Designing a nanobody against an acyl carrier protein

The target is the acyl carrier protein from Fructilactobacillus.

Target sequence: MDDKKVFLSVVQTVCNQFNVDAALVSPKTDFNKDLGADFVDLAKFIVEIEDEFGDVIPNDAAERIQTVNDLVNVIVESTNKKRKK

Starting nanobody, numbered sequentially along the chain: EVQLVESGGGLVQPGGSLTLSCAASGFIPTYSAEAWYRQAPGKKRELVAAILKSGLLMYMDSVKGRFTISRDNAKNSVYLQMNSLRAEDTAVYYCARYSRERNLFDSWGQGTLVTVSS

This is the structural model for those sequences.
């Protein structure tokens, strides 16, 4: 799954969970600072992401996710490691 | 319908430790996350820790490094190991399950009281 496809899917999930317009969501969008996500909001959001992409967020990466791009990179890295060519 | 039963609460001195357990029984539906909430008298219920279906762990800032959530799927149980307990941890602790379909925590136990006092 490429970066663009992952980004678009993450953006759709952000829009659904936080009721925001996709035009206002960018790779630099911060879940806490820009979207106002508290701990419960982020937990619910991550549940949706894992339903979409599967088990793609390692525990050692969860603390580093602050922006949309942070999450996209984690997902892409995880899916690339699971691929065989 | 699922029934959640908390246990392991009690009176403990500051700096002490407790392990809370949450056993699930009855009809156990698919759920997306399990969590521990707490509620002190006169305060709003707050999410303390969650463990997602994938095994991803999430903690509120004030308990990071002190509390550990874990799960034993074979026993349909979730645990909260509480170390370095402080007076502000005094509360009724509830386990809960998150329903992705309903976008809320819709299954709750009756709670177990943790009192941290000398």
């Amino acid at each position: 799954m490429d970066d663009k496809k992952v980004f678009l899917s993450v953006v759709q999930t952000v829009c659904n969970q936080f009721n925001v317009d996709a035009a206002l969501v960018s790779p630099k969008t911060d879940f806490n600072k820009d979207l106002g996500a508290d701990f419960v909001d982020l937990a619910k959001f991550i549940v949706e992401i894992e339903d979409e992409f599967g088990d793609v967020i390692p525990n050692d990466a969860a603390e580093r996710i602050q922006t949309v791009n942070d999450l996209v990179n984690v997902i892409v890295e995880s899916t690339n490691k699971k691929r065989k060519k | 319908e699922v029934q959640l039963v908390e246990s392991g609460g009690g009176l403990v001195q500051p700096g002490g430790s407790l392990t809370l357990s949450c056993a699930a029984s009855g009809f156990i539906p698919t759920y997306s996350a399990e969590a521990w909430y707490r509620q002190a008298p006169g305060k709003k219920r707050e999410l303390v820790a969650a463990i997602l279906k994938s095994g991803l762990l999430m903690y509120m800032d004030s308990v990071k490094g002190r509390f550990t959530i874990s799960r034993d799927n074979a026993k349909n149980s979730v645990y909260l190991q509480m170390n370095s307990l402080r007076a502000e941890d005094t509360a009724v602790y509830y386990c809960a399950r998150y329903s992705r379909e309903r976008n809320l925590f819709d299954s709750w136990g009756q709670g177990t009281l943790v009192t941290v006092s000398s």

Nothing here has been measured, and all structures and effects on binding are a model's predictions.

Problem 1. The binder's CDR2 takes two replacements, Ala50 to Leu and Met58 to Phe. Ala50 has no consistent contact, while Met58 lies against target Phe39, Leu42 and Ala43. How does the variant compare with its parent sequence?

Solution. The two are about level in the prediction, so the parent sequence stays. Leu50 reaches target Ala43, and Phe58 trades target Leu42 for Ile46. The added bulk seems to fit this nonpolar patch without a net benefit.

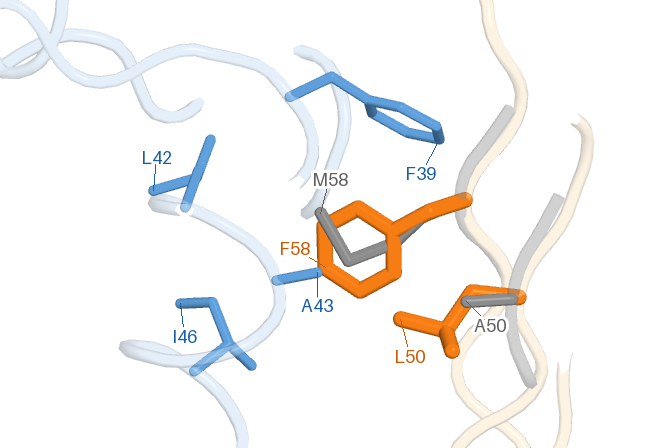
Met58 to Phe and Ala50 to Leu, with old side chains in gray, new ones in orange, and target Phe39, Leu42, Ala43 and Ile46 in blue. Each close-up shows one of several predicted models, with close polar atoms joined by dashes; a bond that most other predictions lack is treated as absent in the text.

Problem 2. Binder Gly55 only grazes target Asn59, while Tyr98 in CDR3 rests on target Lys44 and Val47. What follows from Gly55 to Leu with Tyr98 to Glu?

Solution. The variant comes out far behind in the prediction and is dropped. It has no reliable bound pose. Putting a charge in place of a ring beside target Val47 may be costly, but so may losing a flexible glycine.

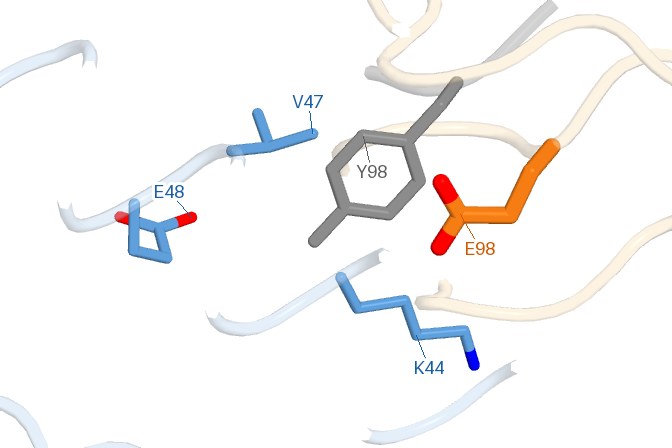
Tyr98 to Glu, with target Lys44, Val47 and Glu48.

Problem 3. Asn103 in CDR3 brushes target Gln17 and Lys44. What does Asn103 to Asp do?

Solution. It is computed to be neutral and is not kept. Asp103 forms a salt bridge with target Lys44, but the attraction may only repay the cost of pulling water away from the charges.

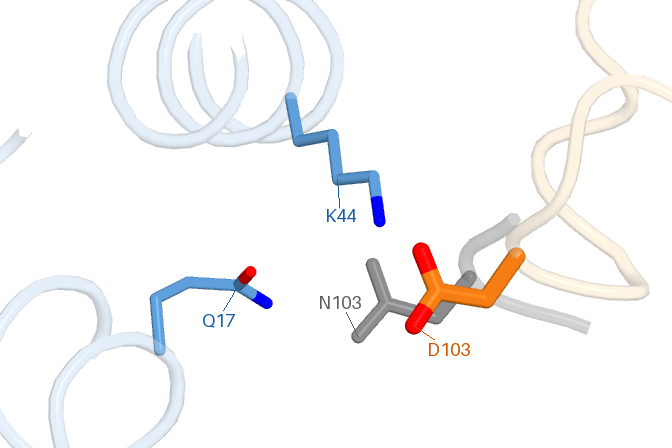
Asn103 to Asp, with target Gln17 and Lys44.

Problem 4. Ser54 in CDR2 hydrogen-bonds to target Glu50 and sits against Asp55. How does Ser54 to Thr fare?

Solution. The prediction hardly moves, and serine stays. Threonine preserves these interactions and adds packing against target Glu50. The shared hydroxyl probably matters more than the extra methyl group.

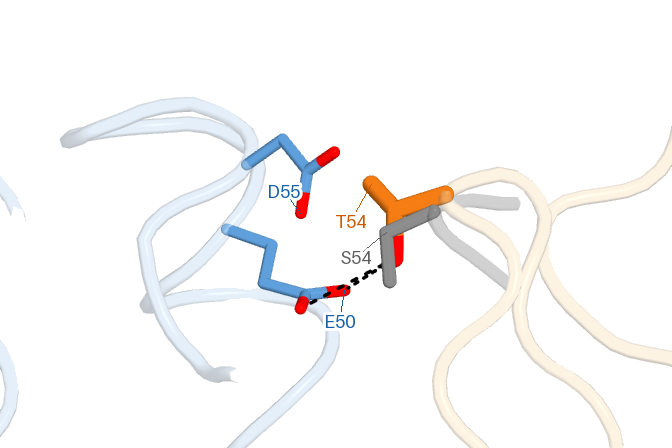
Ser54 to Thr, with target Glu50 and Asp55.

Problem 5. A CDR3 variant combines Ser99 to Asp with Asn103 to Asp. Ser99 has no lasting contact, and Asn103 lightly touches target Gln17 and Lys44. What is the effect?

Solution. The pair comes out even in the prediction, leaving the parent sequence unchanged. Asp103 again bridges to target Lys44, Asp99 finds no steady partner, and binder Lys64 meets target Glu63. These new contacts apparently add little.

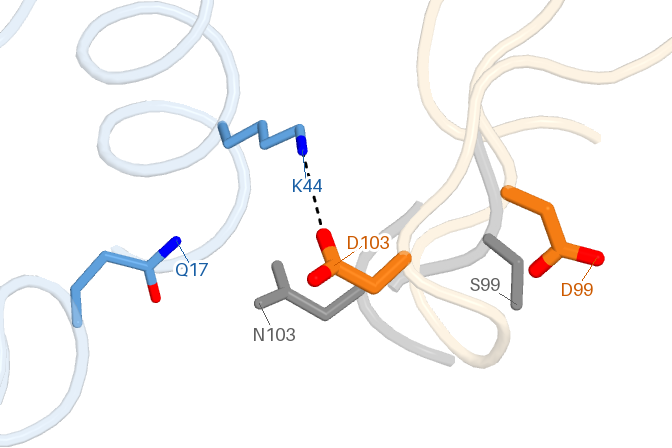
Asn103 to Asp and Ser99 to Asp, with target Gln17 and Lys44.

Problem 6. Leu56 in CDR2 contacts target Ile57, Asn59 and Ala62. Arg100 in CDR3 lies against target Val47 and forms salt bridges with Glu48 and Asp51. What happens with Leu56 to Tyr and Arg100 to Val?

Solution. The combination is computed to be strongly unfavorable and is discarded. The model cannot place the binder with confidence. Valine cannot form arginine's salt bridges, and tyrosine may crowd the leucine's site, so either replacement could be responsible.

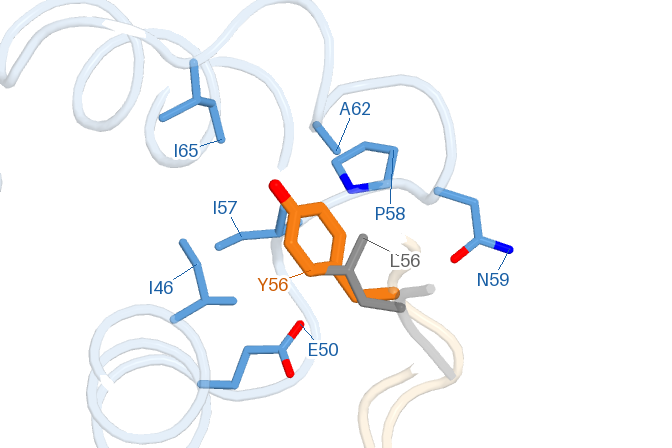
Leu56 to Tyr, among target residues including Ile46, Ile57, Asn59 and Ala62.

Problem 7. Ser32 in CDR1 touches target Val47. Where does Ser32 to Tyr leave the design?

Solution. Predicted binding is about the same, so Ser32 remains. Tyrosine still touches target Val47, while binder Arg100 loses that contact and binder Asn103 gains a backbone hydrogen bond with target Lys44. The gain and loss may cancel.

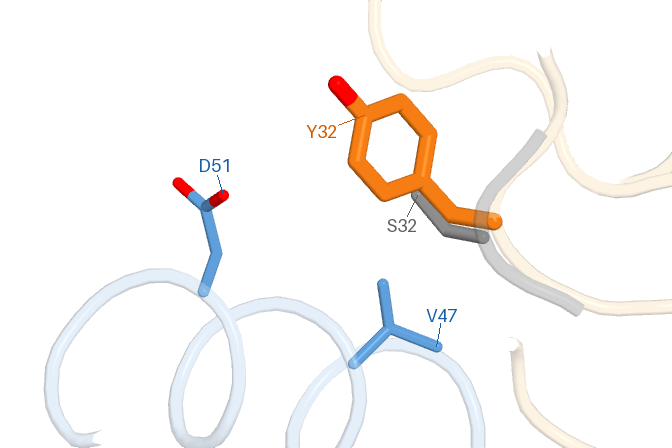
Ser32 to Tyr, with target Val47 and Asp51.

Problem 8. Tyr59 in CDR2 makes glancing contact with target Phe39. What comes of Tyr59 to Leu?

Solution. The variant roughly ties with the parent sequence in the prediction and is not adopted. Leucine's contact is similarly faint, which suggests that this side chain contributes little to the interface.

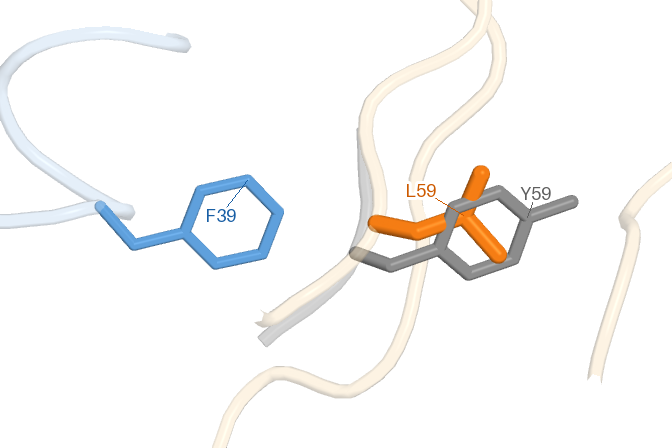
Tyr59 to Leu, with target Phe39.

Problem 9. In CDR2, Leu52 rests on target Ile46 and Val47, and Met58 on target Phe39, Leu42 and Ala43. How do Leu52 to Lys and Met58 to Leu fare together?

Solution. They fall far behind in the prediction, and neither is kept. No dependable pose emerges. Burying lysine's charge against nonpolar side chains is a likely cause, although the replacement of Met58 may contribute.

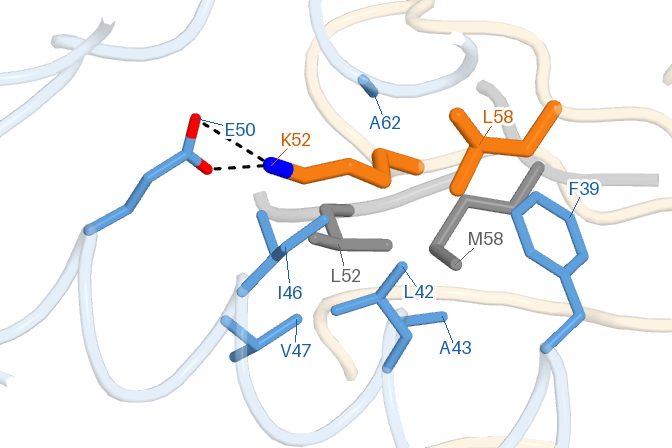
Met58 to Leu and Leu52 to Lys, with target residues including Phe39, Leu42, Ala43, Ile46 and Val47.

Problem 10. Binder Ser32 contacts target Val47, while binder Ser54 hydrogen-bonds to target Glu50 and touches Asp55. What results from Ser32 to Phe with Ser54 to Lys?

Solution. This variant is computed to be much less favorable and is set aside. Its binding geometry is uncertain. Since position 32 tolerates the similar tyrosine, suspicion falls on swapping the small hydroxyl side chain of Ser54 for a long lysine, though that replacement is not tested alone.

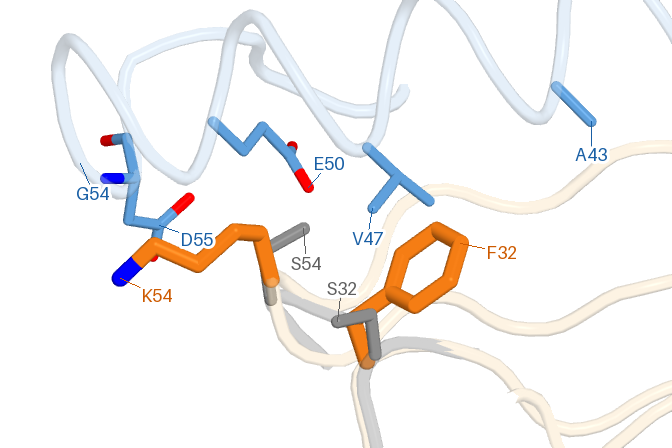
Ser54 to Lys and Ser32 to Phe, laid onto the parent's pose, with target Ala43, Val47, Glu50, Gly54 and Asp55.

Problem 11. Binder Leu52 sits against target Ile46 and Val47. What does Leu52 to Phe do?

Solution. It comes out ahead in the prediction, and the variant becomes the parent sequence. Phe52 keeps leucine's contacts and extends to target Ala43, which binder Phe105 now also touches. Binder Arg100 loses its packing against target Val47 and Glu48. The larger ring probably covers the nonpolar face of the target helix more fully.

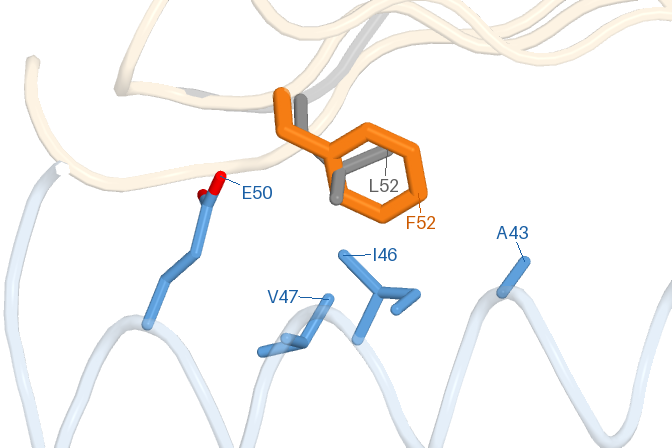
Leu52 to Phe, with target Ala43, Ile46, Val47 and Glu50.

Problem 12. Gly55 in CDR2 just reaches target Asn59. How does Gly55 to Arg compare with the new parent sequence?

Solution. The replacement is computed to be unfavorable, so glycine stays. Arginine makes no closer contact. Binder Lys64 gains a salt bridge with target Glu63, but binder Met58 and Phe105 lose target Leu42 and Ala43, respectively. Glycine may allow a loop shape that larger residues disturb.

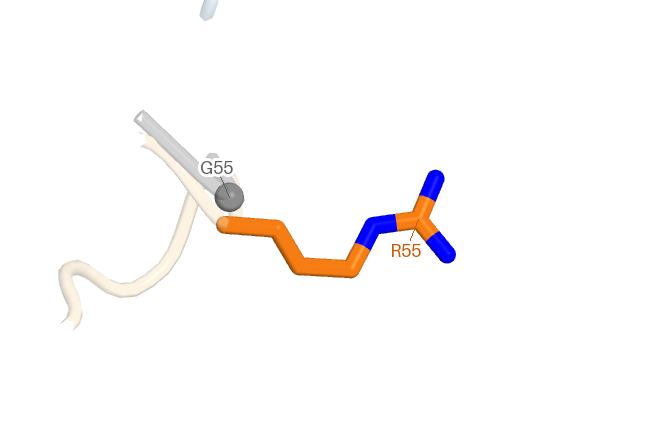
Gly55 to Arg, with no target residue near enough to draw.

Problem 13. Ala33 in CDR1 grazes target Val47. Lys53 in CDR2 lies against target Glu50 and forms a salt bridge with Asp51. What follows from Ala33 to Leu with Lys53 to Arg?

Solution. The prediction puts the pair ahead, and both enter the parent sequence. Leu33 settles against target Val47, whereas Arg53 holds no steady contact. Binder Arg100 regains its packing with target Val47 and Glu48, and binder Phe105 leaves target Ala43. Better nonpolar packing plausibly outweighs the lost salt bridge, but neither replacement can be credited separately.

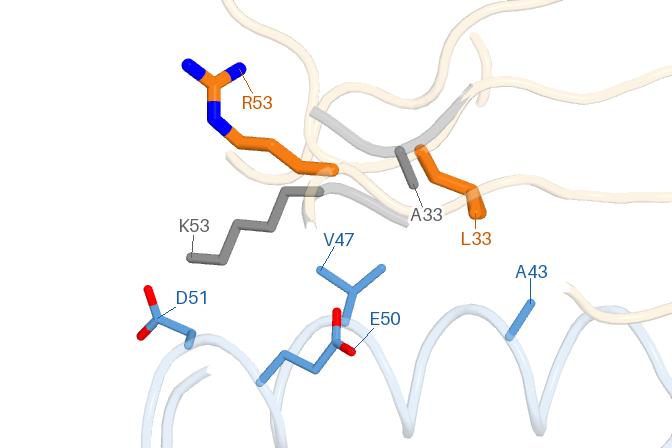
Ala33 to Leu and Lys53 to Arg, with target Ala43, Val47, Glu50 and Asp51.

Problem 14. Binder Leu33 now contacts target Val47. What is the effect of Leu33 to Ile?

Solution. It is computed to be favorable and is carried forward. Ile33 touches target Ala43 as well as Val47, while binder Met58 gives up its contact with that alanine. The isomers are equal in size, so branching nearer the backbone probably suits the helix surface better.

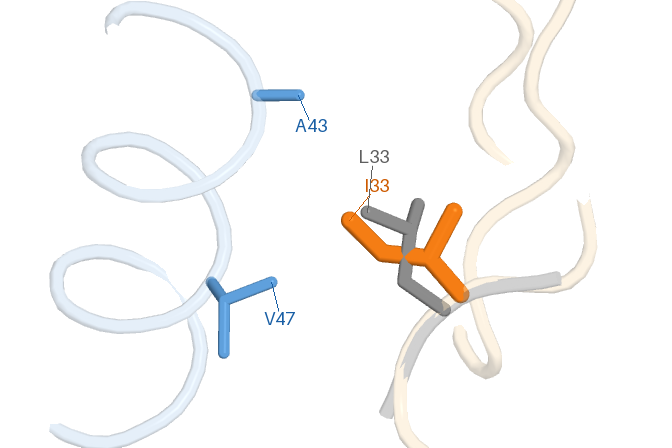
Leu33 to Ile, with target Ala43 and Val47.

Problem 15. Binder Ser54 hydrogen-bonds to target Glu50 and rests on Asp55, while binder Asn103 brushes target Lys44. How does Ser54 to Gly with Asn103 to Glu fare?

Solution. The variant comes out behind in the prediction, and the parent sequence stands. Gly54 only skims the target, and Glu103 forms no salt bridge with target Lys44. Elsewhere, binder Leu56 gains contact with target Ala62, binder Lys64 pairs with target Glu63, and the hydrogen bond from binder Leu57 to target Asn59 becomes backbone to backbone. Losing the serine hydroxyl may outweigh these gains, though Glu103 could share the blame.

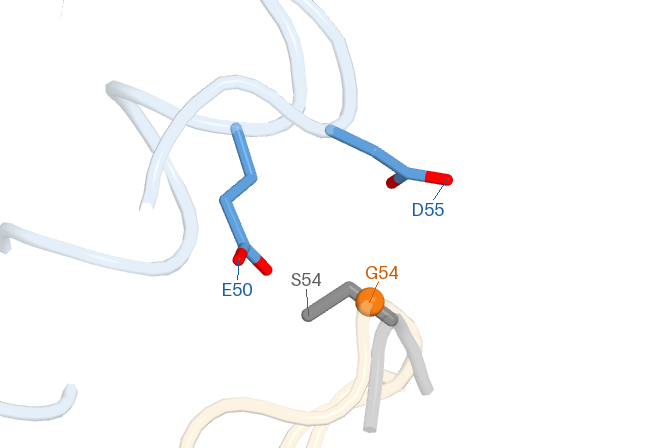
Ser54 to Gly, with target Glu50 and Asp55.

Problem 16. Binder Phe52 covers target Ala43, Ile46 and Val47. What happens with Phe52 to Gly?

Solution. The variant trails by a wide margin in the prediction and is rejected. The model finds no convincing complex. Removing the side chain probably leaves a gap over the nonpolar patch and may also loosen CDR2.

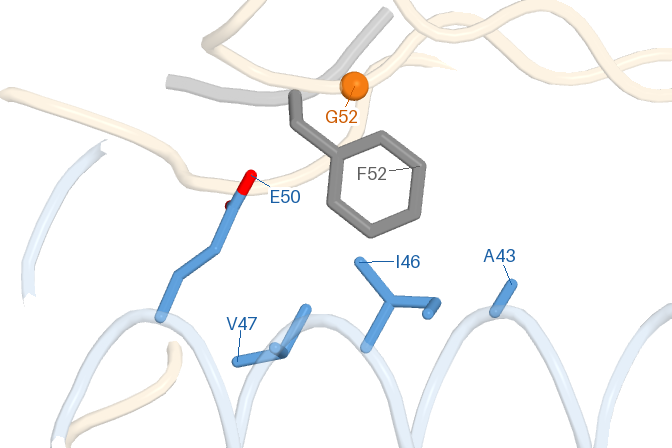
Phe52 to Gly, with target Ala43, Ile46, Val47 and Glu50.

The best design is the variant from Problem 14, which carries Ala33 to Ile, Leu52 to Phe and Lys53 to Arg. It comes out far ahead of the start in the prediction, with moderate confidence in its modelled interface.

Final sequence: EVQLVESGGGLVQPGGSLTLSCAASGFIPTYSIEAWYRQAPGKKRELVAAIFRSGLLMYMDSVKGRFTISRDNAKNSVYLQMNSLRAEDTAVYYCARYSRERNLFDSWGQGTLVTVSS

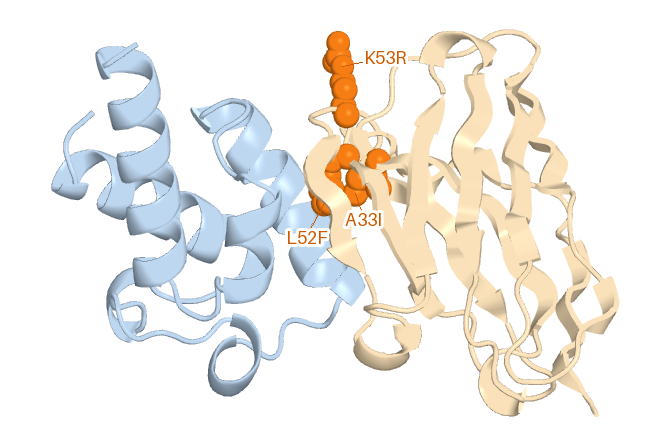
The final complex, with the target in pale blue, the binder in pale orange and side chains that differ from the start as orange spheres.

The predictions favor a binder that covers the target's nonpolar helix face at Ala43, Ile46 and Val47 with well-fitted hydrophobic side chains, the best tried being Phe at binder position 52 and Ile at 33. Binder Tyr98 adjoins this patch, and binder Leu47, Met58 and Met60 cover target Phe39. Around this core, the favored binder keeps a small hydroxyl side chain at 54 for target Glu50, Gly at 55, Leu56 and Leu57 against the target loop at Asn59, and Arg100 for target Glu48 and Asp51.

The predictions disfavor Gly at binder position 52 and Arg at 55. On the weaker evidence of paired replacements, they also argue against a charge at 52 or 98, losing the hydroxyl at 54, and changing Leu56 and Arg100 together. An extra salt bridge to target Lys44 brings no computed gain, and the improvements seem to come mainly from closer nonpolar fit.